# Fitting an antibody to a charged patch on an OsmC family protein

This site on a Streptomyces OsmC family protein mixes arginines, a glutamate and a histidine with small nonpolar residues, across helices and loops. An antibody covering it must compensate polar groups for the water they lose while fitting closely around their neighbours. All structures and changes in binding described here come from computation, not experiment.

Target: MFAASLATCVAFYAGRYLQRHGLPRAGLRVRTEFTMAADRPARVVSVRLVIVPPPALSAERHAAMLTVATHCTVHNTLHEPPVIDIGLEA

Starting antibody Fv: VH: EVQLVESGGGLVQPGGSLRLSCAASEFTISSYNMSWVRQAPGKGLEWVSVIFIEGNTHYADSVKGRFTISRDNSKNTLYLQMNSLRAEDTGVYYCARNDGLSSDYWGQGTLVTVSS VL: DIQMTQSPSSLSASVGDRVTITCQASQDIGDDLNWYQQKPGKAPKLLIFDAKFLHTGVPSRFSASGSGTDFTFTISSLQPEDIATYYCHQTAGDSFTFGQGTRLEIK

A model of the two together, with the target as the first chain:
């Protein structure tokens, strides 16, 4: 669930960059690899995301697309996490 | 190497019509957005029109309704049909291949002169 | 239409100087801005795309920055072959517009 949200966010931002600039989208994908902690509590300790660019996208555009995709909302939230408050309704 | 060769320019009277051609080589025209850009003598660049891979077209307000961009994929050629020509349409017309919306390859241009 | 105001209209500089050209858009265009070089009698060449990225084969002395409405183009050390007119070009709207151009000369 967590890794899927991050991959979806990265894919959305990469796709929006391509659409906004009139660039080809076909073949755009994001692969995800992650590692769980060996100790408690259970948690994700690493995530590797690989953007597979559209084959028709020129190589010079790769850096620009990557820059936009790495500033997605879920990525930003992980770097500056919110305060989390869980309670019960009275 | 990518090449774009414009042709069809010439002298025409106001109100007349002209069709510009742009022959493309070393790439498939239907795989790129394509543009026309013009430049009046001694003046700056003015964007005229774009045709997207999907076939959508956009035009500058100054030419909308009078100019039509099109392509013939079997001839690998881009066209600009120019109707109701005015003196202010005079200039060099460039064909350009776009990577997205940036024009990375340009022809050498063809001169259109609209004069009585 | 989105208007692009380019400054200055012309400038002279010496070889080795740092040259700065600006463009201002009449509304927010994000990073949808390109920079072009045109030498006399020649077709334009793309230098910069997406406001800041160097097109393949363009020398590293060229750079650009900005987003939104204010954009800057810089030549870090002017060379004799950089004599040209420079244009910014926005592609955010339904019609695309160029700045008026900046003519650069070596003094």
């Amino acid at each position: 669930m967590f890794a899927a949200s991050l991959a979806t966010c990265v894919a959305f931002y990469a796709g929006r960059y391509l659409q906004r600039h009139g660039l080809p989208r076909a073949g755009l994908r994001v692969r995800t690899e992650f590692t769980m902690a060996a100790d408690r509590p259970a948690r994700v300790v690493s995530v590797r995301l690989v953007i597979v660019p559209p084959p028709a996208l020129s190589a010079e555009r790769h850096a620009a697309m990557l820059t936009v995709a790495t500033h997605c909302t879920v990525h930003n939230t992980l770097h500056e996490p919110p305060v989390i408050d869980i309670g019960l309704e009275a | 190497e990518v090449q774009l060769v414009e042709s069809g320019g010439g002298l025409v009277q106001p109100g007349g019509s002209l069709r510009l051609s742009c022959a493309a080589s070393e790439f498939t025209i239907s795989s790129y957005n394509m543009s026309w850009v013009r430049q009046a003598p001694g003046k700056g660049l003015e964007w005229v029109s774009v045709i997207f891979i999907e076939g959508n077209t956009h035009y500058a307000d100054s030419v909308k309704g009078r100019f039509t961009i099109s392509r013939d994929n079997s001839k690998n050629t881009l066209y600009l049909q120019m109707n109701s020509l005015r003196a202010e349409d005079t200039g060099v017309y460039y064909c350009a291949r776009n990577d997205g919306l940036s024009s990375d390859y340009w022809g050498q241009g063809t001169l259109v002169t609209v004069s009585s | 239409d989105i208007q692009m105001t380019q400054s200055p209209s012309s400038l002279s500089a010496s070889v080795g100087d740092r040259v700065t050209i600006t463009c201002q858009a009449s509304q927010d265009i994000g990073d949808d801005l390109n920079w072009y070089q045109q030498k006399p009698g020649k077709a334009p060449k793309l230098l910069i795309f997406d406001a800041k990225f160097l097109h393949t084969g363009v020398p590293s002395r060229f750079s650009a920055s900005g987003s939104g409405t204010d954009f800057t183009f810089t030549i870090s050390s002017l060379q004799p072959e950089d004599i040209a007119t420079y244009y910014c070009h926005q592609t955010a709207g339904d019609s695309f517009t160029f700045g008026q151009g900046t003519r650069l000369e070596i003094k």

Numbering is sequential along each chain, and residues without a heavy-chain or light-chain label belong to the target. Each mutant is compared with its parent, the best design so far.

## Heavy-chain Leu101 to His, light-chain Thr56 to Ser

Heavy-chain Leu101, in CDR-H3, lies against His21, their backbones hydrogen-bonded; light-chain Thr56, in CDR-L2, hydrogen-bonds to Glu60. With histidine and serine the ranking is essentially unchanged, so the parent stays. Histidine keeps leucine's contacts and reaches Gly22, serine retains only the backbone bond, and light-chain Asp31 gains a salt bridge to Arg20. Gains and losses may cancel.

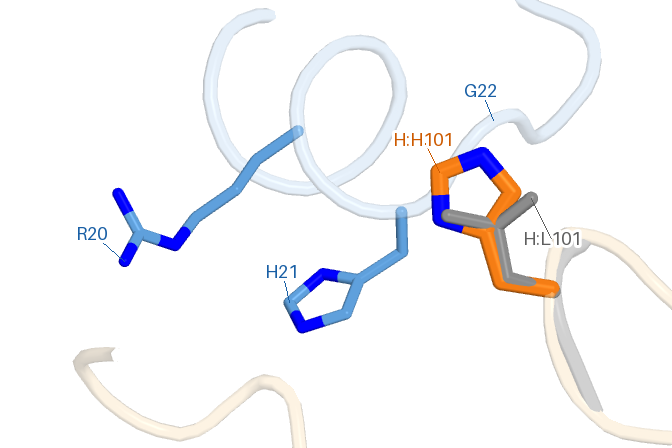
Heavy-chain Leu101 to His, with the old side chain gray, the new one orange, and target Arg20, His21 and Gly22 blue. The close-ups each come from a single predicted structure, whose polar contacts are dashed; only those that persist from model to model count as bonds in the text.

## Heavy-chain Asp99 to Leu, light-chain Phe49 to Asn

Heavy-chain Asp99, in CDR-H3, pairs with Arg61 and hydrogen-bonds to Ser58, though it sits near the like-charged Glu60. Light-chain Phe49, a framework residue, covers Glu60 and Arg61. The mutant ranks far worse and cannot be placed reliably. Losing both a countercharge and an aromatic cover for Arg61 probably outweighs any relief of repulsion.

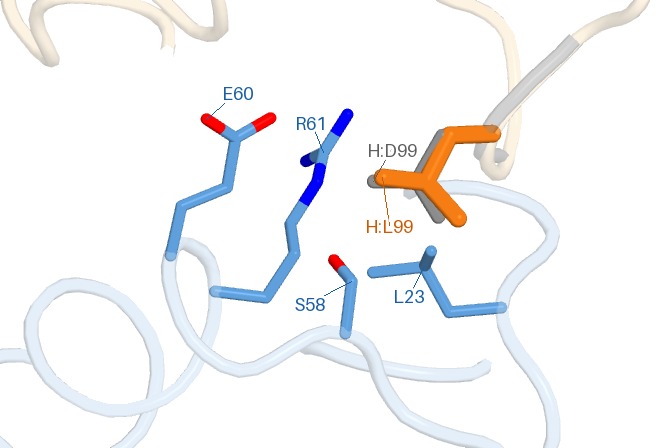
Heavy-chain Asp99 to Leu, overlaid on the parent's pose, with target Ser58, Glu60 and Arg61.

## Light-chain Asp50 to Leu and Phe53 to Ile

In CDR-L2, light-chain Asp50 hydrogen-bonds to Tyr17 and His21 and forms a salt bridge with Arg61, while light-chain Phe53 rests on Ala63 and Ala64. Making both aliphatic sends computed binding sharply down, leaving no dependable pose. Leucine cannot sustain that polar network, a likely cause, although the missing ring may also matter.

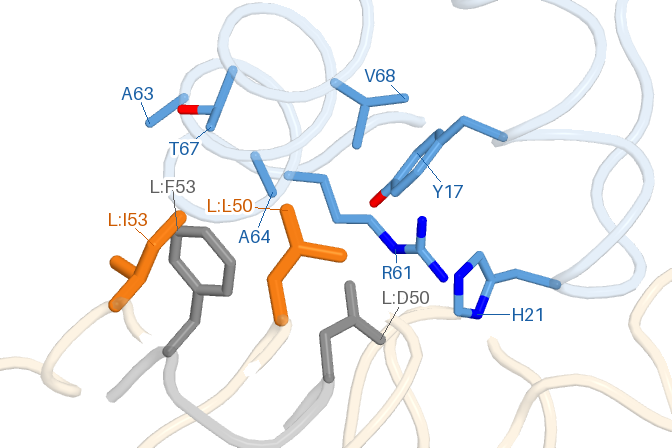
Light-chain Asp50 to Leu and Phe53 to Ile, with target Tyr17, His21, Arg61, Ala63 and Ala64.

## Heavy-chain Gly100 to Pro, light-chain Ile29 to Thr and Phe53 to Leu

Heavy-chain Gly100, in CDR-H3, grazes His21, Gly22 and Leu23. Light-chain Ile29, in CDR-L1, hardly reaches Arg20, and light-chain Phe53 covers the target's alanines. The combination is predicted to be very harmful, and its placement is uncertain. Proline could distort CDR-H3, but its effect is not isolated.

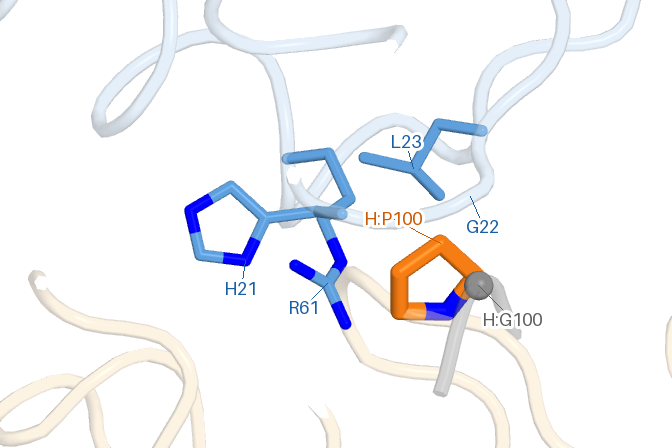
Heavy-chain Gly100 to Pro, overlaid on the parent's pose, with target His21, Gly22, Leu23 and Arg61.

## Heavy-chain Gly100 to His, light-chain Gly30 to Tyr

Rings replace two glycines: heavy-chain Gly100, which skims His21 through Leu23, and light-chain Gly30, which brushes Arg20. The modelled interaction gets much weaker, with no trustworthy geometry. Either glycine may provide clearance or backbone freedom that its sparse contacts conceal.

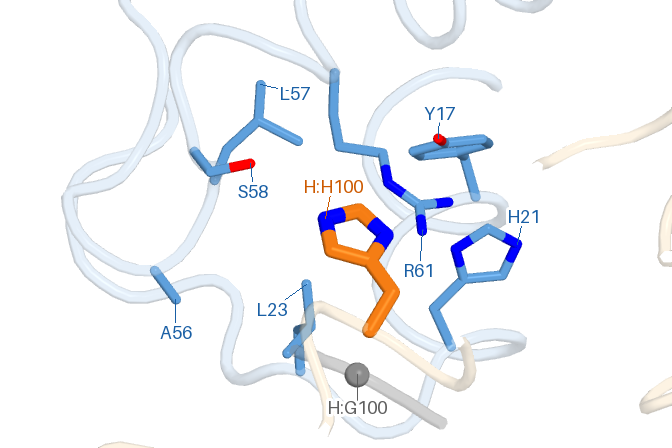
Heavy-chain Gly100 to His, with target Tyr17, His21, Leu23 and Arg61.

## Light-chain Gly30 to Asp and Asp32 to Tyr

Light-chain Gly30 only brushes Arg20, whereas light-chain Asp32 forms a salt bridge with it and hydrogen-bonds to His21. Changing both is predicted to be harmless but no improvement, and the parent stays. The new aspartate takes over the salt bridge; tyrosine hydrogen-bonds to Arg20 and lies against it and His21. The charge can apparently move within CDR-L1.

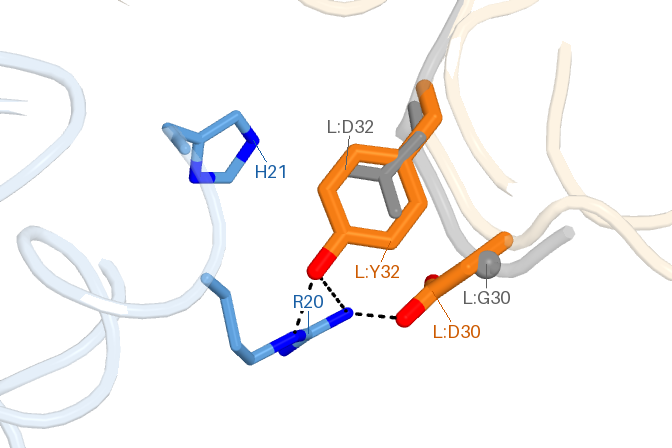
Light-chain Gly30 to Asp and Asp32 to Tyr, with target Arg20 and His21.

## Heavy-chain Gly100 to Arg, light-chain Ile29 to Tyr and Asp32 to Ser

Heavy-chain Gly100 and light-chain Ile29 make only glancing contacts, while light-chain Asp32 engages Arg20 and His21. This mutant ranks far worse, and no convincing complex emerges. Arginine may crowd the interface and repel Arg61, while serine removes a countercharge for Arg20 without replacement.

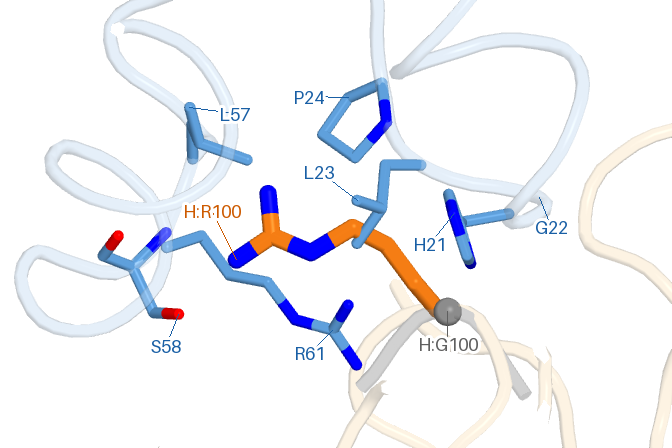
Heavy-chain Gly100 to Arg, with target His21, Leu23, Ser58 and Arg61.

## Light-chain Gly30 to Glu and Phe53 to Tyr

Light-chain Gly30, at the fringe of Arg20, gains an acid, and light-chain Phe53, over Ala63 and Ala64, gains a hydroxyl. Computed binding goes up, and this becomes the parent. Glutamate lies along Arg20 and forms a salt bridge. Tyrosine keeps the Ala64 contact, while light-chain His55 loses its packing against Glu60. The added charge pair plausibly explains the gain, though neither substitution is tested alone.

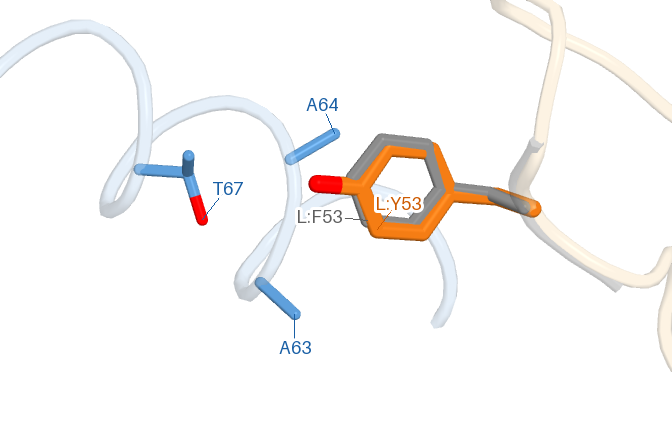
Light-chain Phe53 to Tyr, with target Ala63, Ala64 and Thr67.

## Heavy-chain Gly100 to Asp and Leu101 to Val

Heavy-chain Gly100 skims His21 through Leu23, and heavy-chain Leu101 holds His21 by packing and a backbone hydrogen bond. With both replaced, the modelled interaction gets weaker. Aspartate hydrogen-bonds to Tyr17 and His21, but valine loses the backbone bond, and heavy-chain Asn33 switches from the backbone of Gly22 to that of His21. Burying an acid and shifting its neighbours may cost more than the new contacts return.

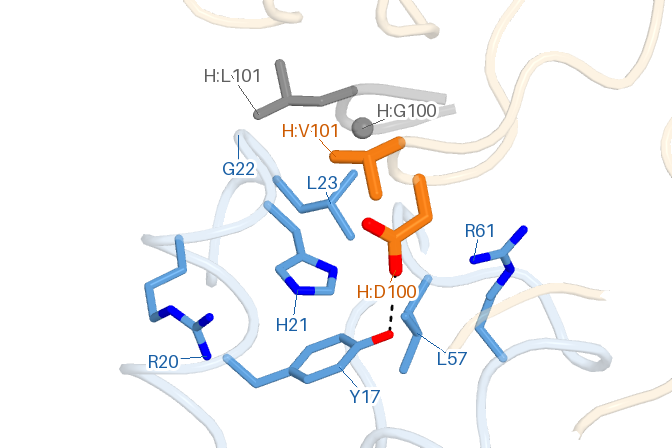
Heavy-chain Gly100 to Asp and Leu101 to Val, with target Tyr17, His21, Leu23 and Arg61.

## Heavy-chain Asn33 to Thr and Leu101 to Asn, light-chain Asp32 to Pro

Heavy-chain Asn33, in CDR-H1, hydrogen-bonds to the Gly22 backbone, heavy-chain Leu101 meets His21, and light-chain Asp32 engages Arg20 and His21. The mutant ranks worse. The new asparagine preserves leucine's contacts, but threonine makes no lasting contact and proline offers only packing. The lost polar interactions probably contribute.

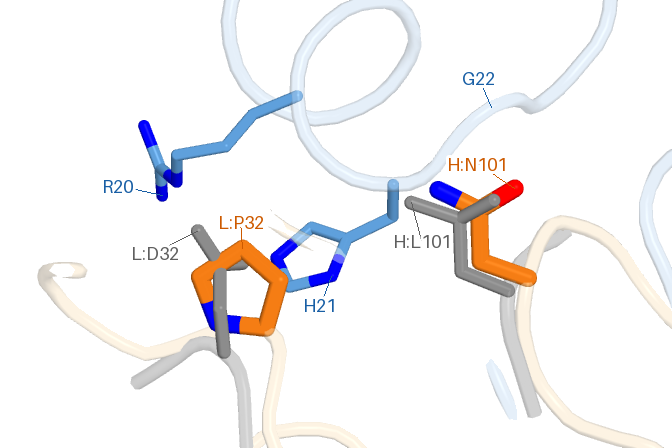
Heavy-chain Leu101 to Asn and light-chain Asp32 to Pro, with target Arg20, His21 and Gly22.

## Heavy-chain Asp99 to Tyr, light-chain Asp32 to Tyr

Tyrosines replace heavy-chain Asp99, paired with Arg61, and light-chain Asp32, paired with Arg20. Computed binding goes down steeply, and the pose is unresolved. Because the light-chain tyrosine is tolerated in an earlier mutant with an acid nearby, suspicion falls mainly on losing heavy-chain Asp99.

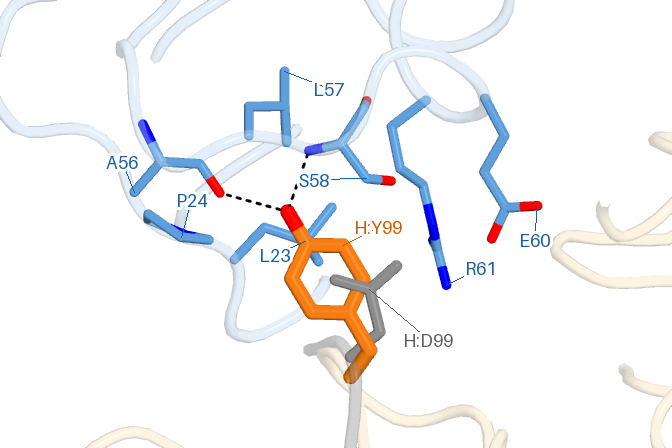
Heavy-chain Asp99 to Tyr, with target Ser58, Glu60 and Arg61.

## Heavy-chain Leu101 to Tyr, light-chain Phe49 to His

Heavy-chain Leu101 sits against His21, and light-chain Phe49 against Glu60 and Arg61. These substitutions are predicted to be very harmful. Yet tyrosine keeps leucine's contacts and adds Gly22, while histidine touches Arg61 and hydrogen-bonds to Glu60. The contacts do not explain so large a loss.

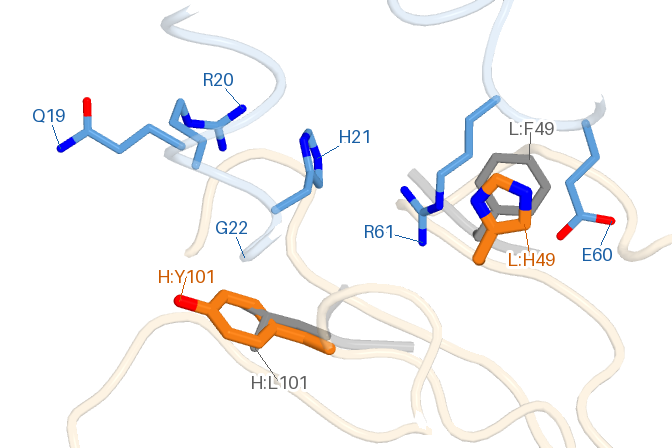
Heavy-chain Leu101 to Tyr and light-chain Phe49 to His, with target His21, Gly22, Glu60 and Arg61.

## Light-chain Asp32 to Ile and His55 to Tyr

Light-chain Asp32 makes polar contacts with Arg20 and His21, and light-chain His55, in CDR-L2, hydrogen-bonds to Glu60. The mutant ranks better and becomes the parent. Isoleucine now leans on Arg20 and tyrosine on Glu60. In CDR-H2, heavy-chain Phe52 reaches Gly22, and heavy-chain Ile53 and Glu54 reach Pro24, although heavy-chain Leu101 loses its backbone bond. Broader packing may repay the lost bonds, especially with light-chain Glu30 still balancing Arg20.

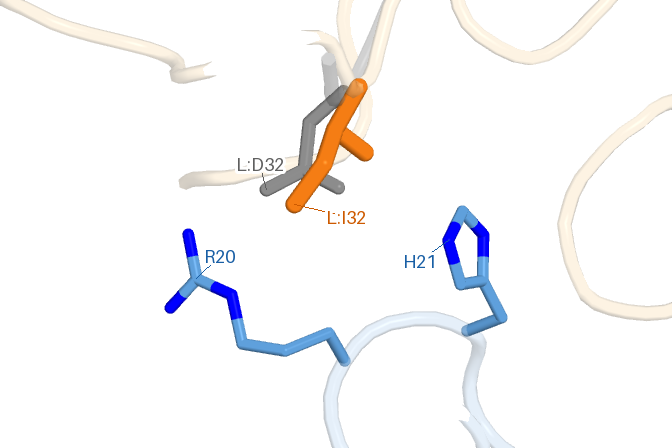
Light-chain Asp32 to Ile, with target Arg20 and His21.

## Heavy-chain Glu54 to Phe and Gly100 to Val

Heavy-chain Glu54 rests on Pro24, while heavy-chain Gly100 lightly touches His21, Leu23 and Arg61. The modelled interaction gets far weaker, without a reliable arrangement to inspect. Branched valine may fit poorly, consistent with the losses in every mutant replacing this glycine, though phenylalanine could share the blame.

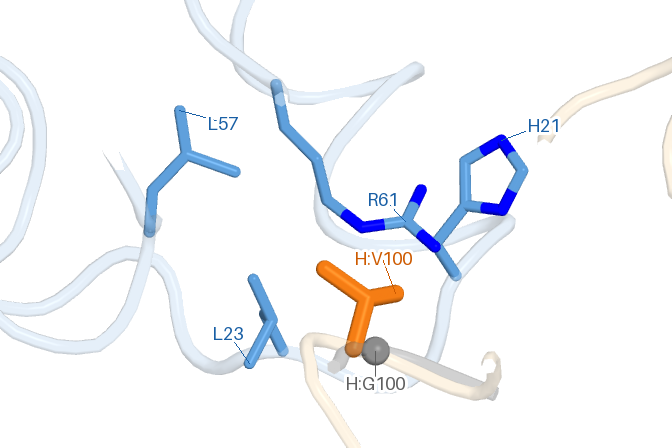
Heavy-chain Gly100 to Val, with target His21, Leu23, Leu57 and Arg61.

## Heavy-chain Phe52 to Leu and Glu54 to Gln, light-chain Ile32 to Leu

Heavy-chain Phe52 contacts Gly22, heavy-chain Glu54 contacts Pro24, and light-chain Ile32 contacts Arg20. Together the substitutions are predicted to be helpful, and all are kept. Each position retains its partner, and light-chain Leu32 also reaches His21. Better fit and less charge beside Pro24 are plausible contributors that cannot be separated.

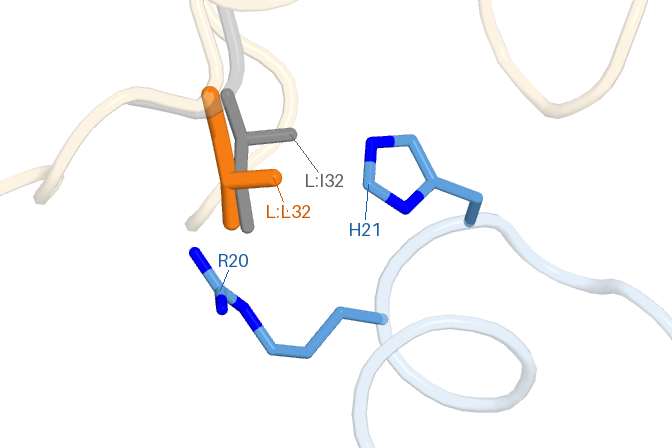
Light-chain Ile32 to Leu, with target Arg20 and His21.

## The resulting design and what the target favors

That last mutant is the best overall and ranks far better than the start, with moderate confidence in its predicted interface. It carries heavy-chain Leu52 and Gln54, and light-chain Glu30, Leu32, Tyr53 and Tyr55.

Final Fv: VH: EVQLVESGGGLVQPGGSLRLSCAASEFTISSYNMSWVRQAPGKGLEWVSVILIQGNTHYADSVKGRFTISRDNSKNTLYLQMNSLRAEDTGVYYCARNDGLSSDYWGQGTLVTVSS VL: DIQMTQSPSSLSASVGDRVTITCQASQDIEDLLNWYQQKPGKAPKLLIFDAKYLYTGVPSRFSASGSGTDFTFTISSLQPEDIATYYCHQTAGDSFTFGQGTRLEIK

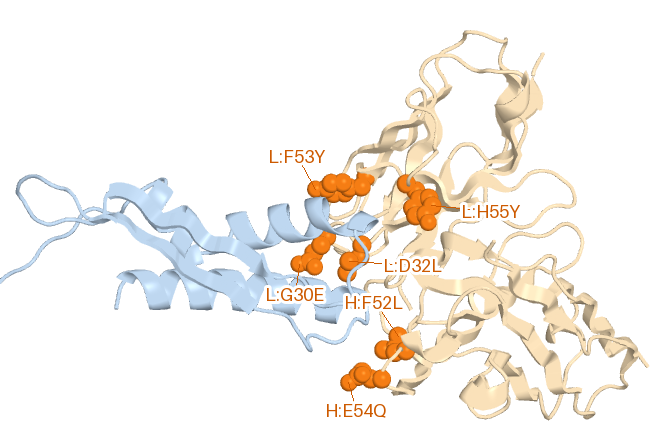
The final complex, with the target pale blue, the antibody pale orange, and side chains differing from the start as orange spheres.

The predictions favor acids facing the target's arginines. Heavy-chain Asp99 and light-chain Asp50 pair with Arg61 and between them hydrogen-bond to Ser58, Tyr17 and His21. In the final model, light-chain Glu30 bridges to both Arg16 and Arg20, and with that charge supplied, a nonpolar side chain suits light-chain position 32.

Around these acids, the models favor close packing. Aromatic light-chain Phe49, Tyr53 and Tyr55 line the helix bearing Glu60 and Ala64, with light-chain Tyr53 also hydrogen-bonding to Thr67. Uncharged heavy-chain residues 52 to 54 cover Gly22 and Pro24, heavy-chain Leu101 meets His21, and heavy-chain Asn33 holds the Gly22 backbone.

Although substitutions are only tested in combination, the predictions argue against removing either acid at Arg61, making light-chain Phe49 polar, or giving heavy-chain Gly100 a side chain, even one that adds contacts.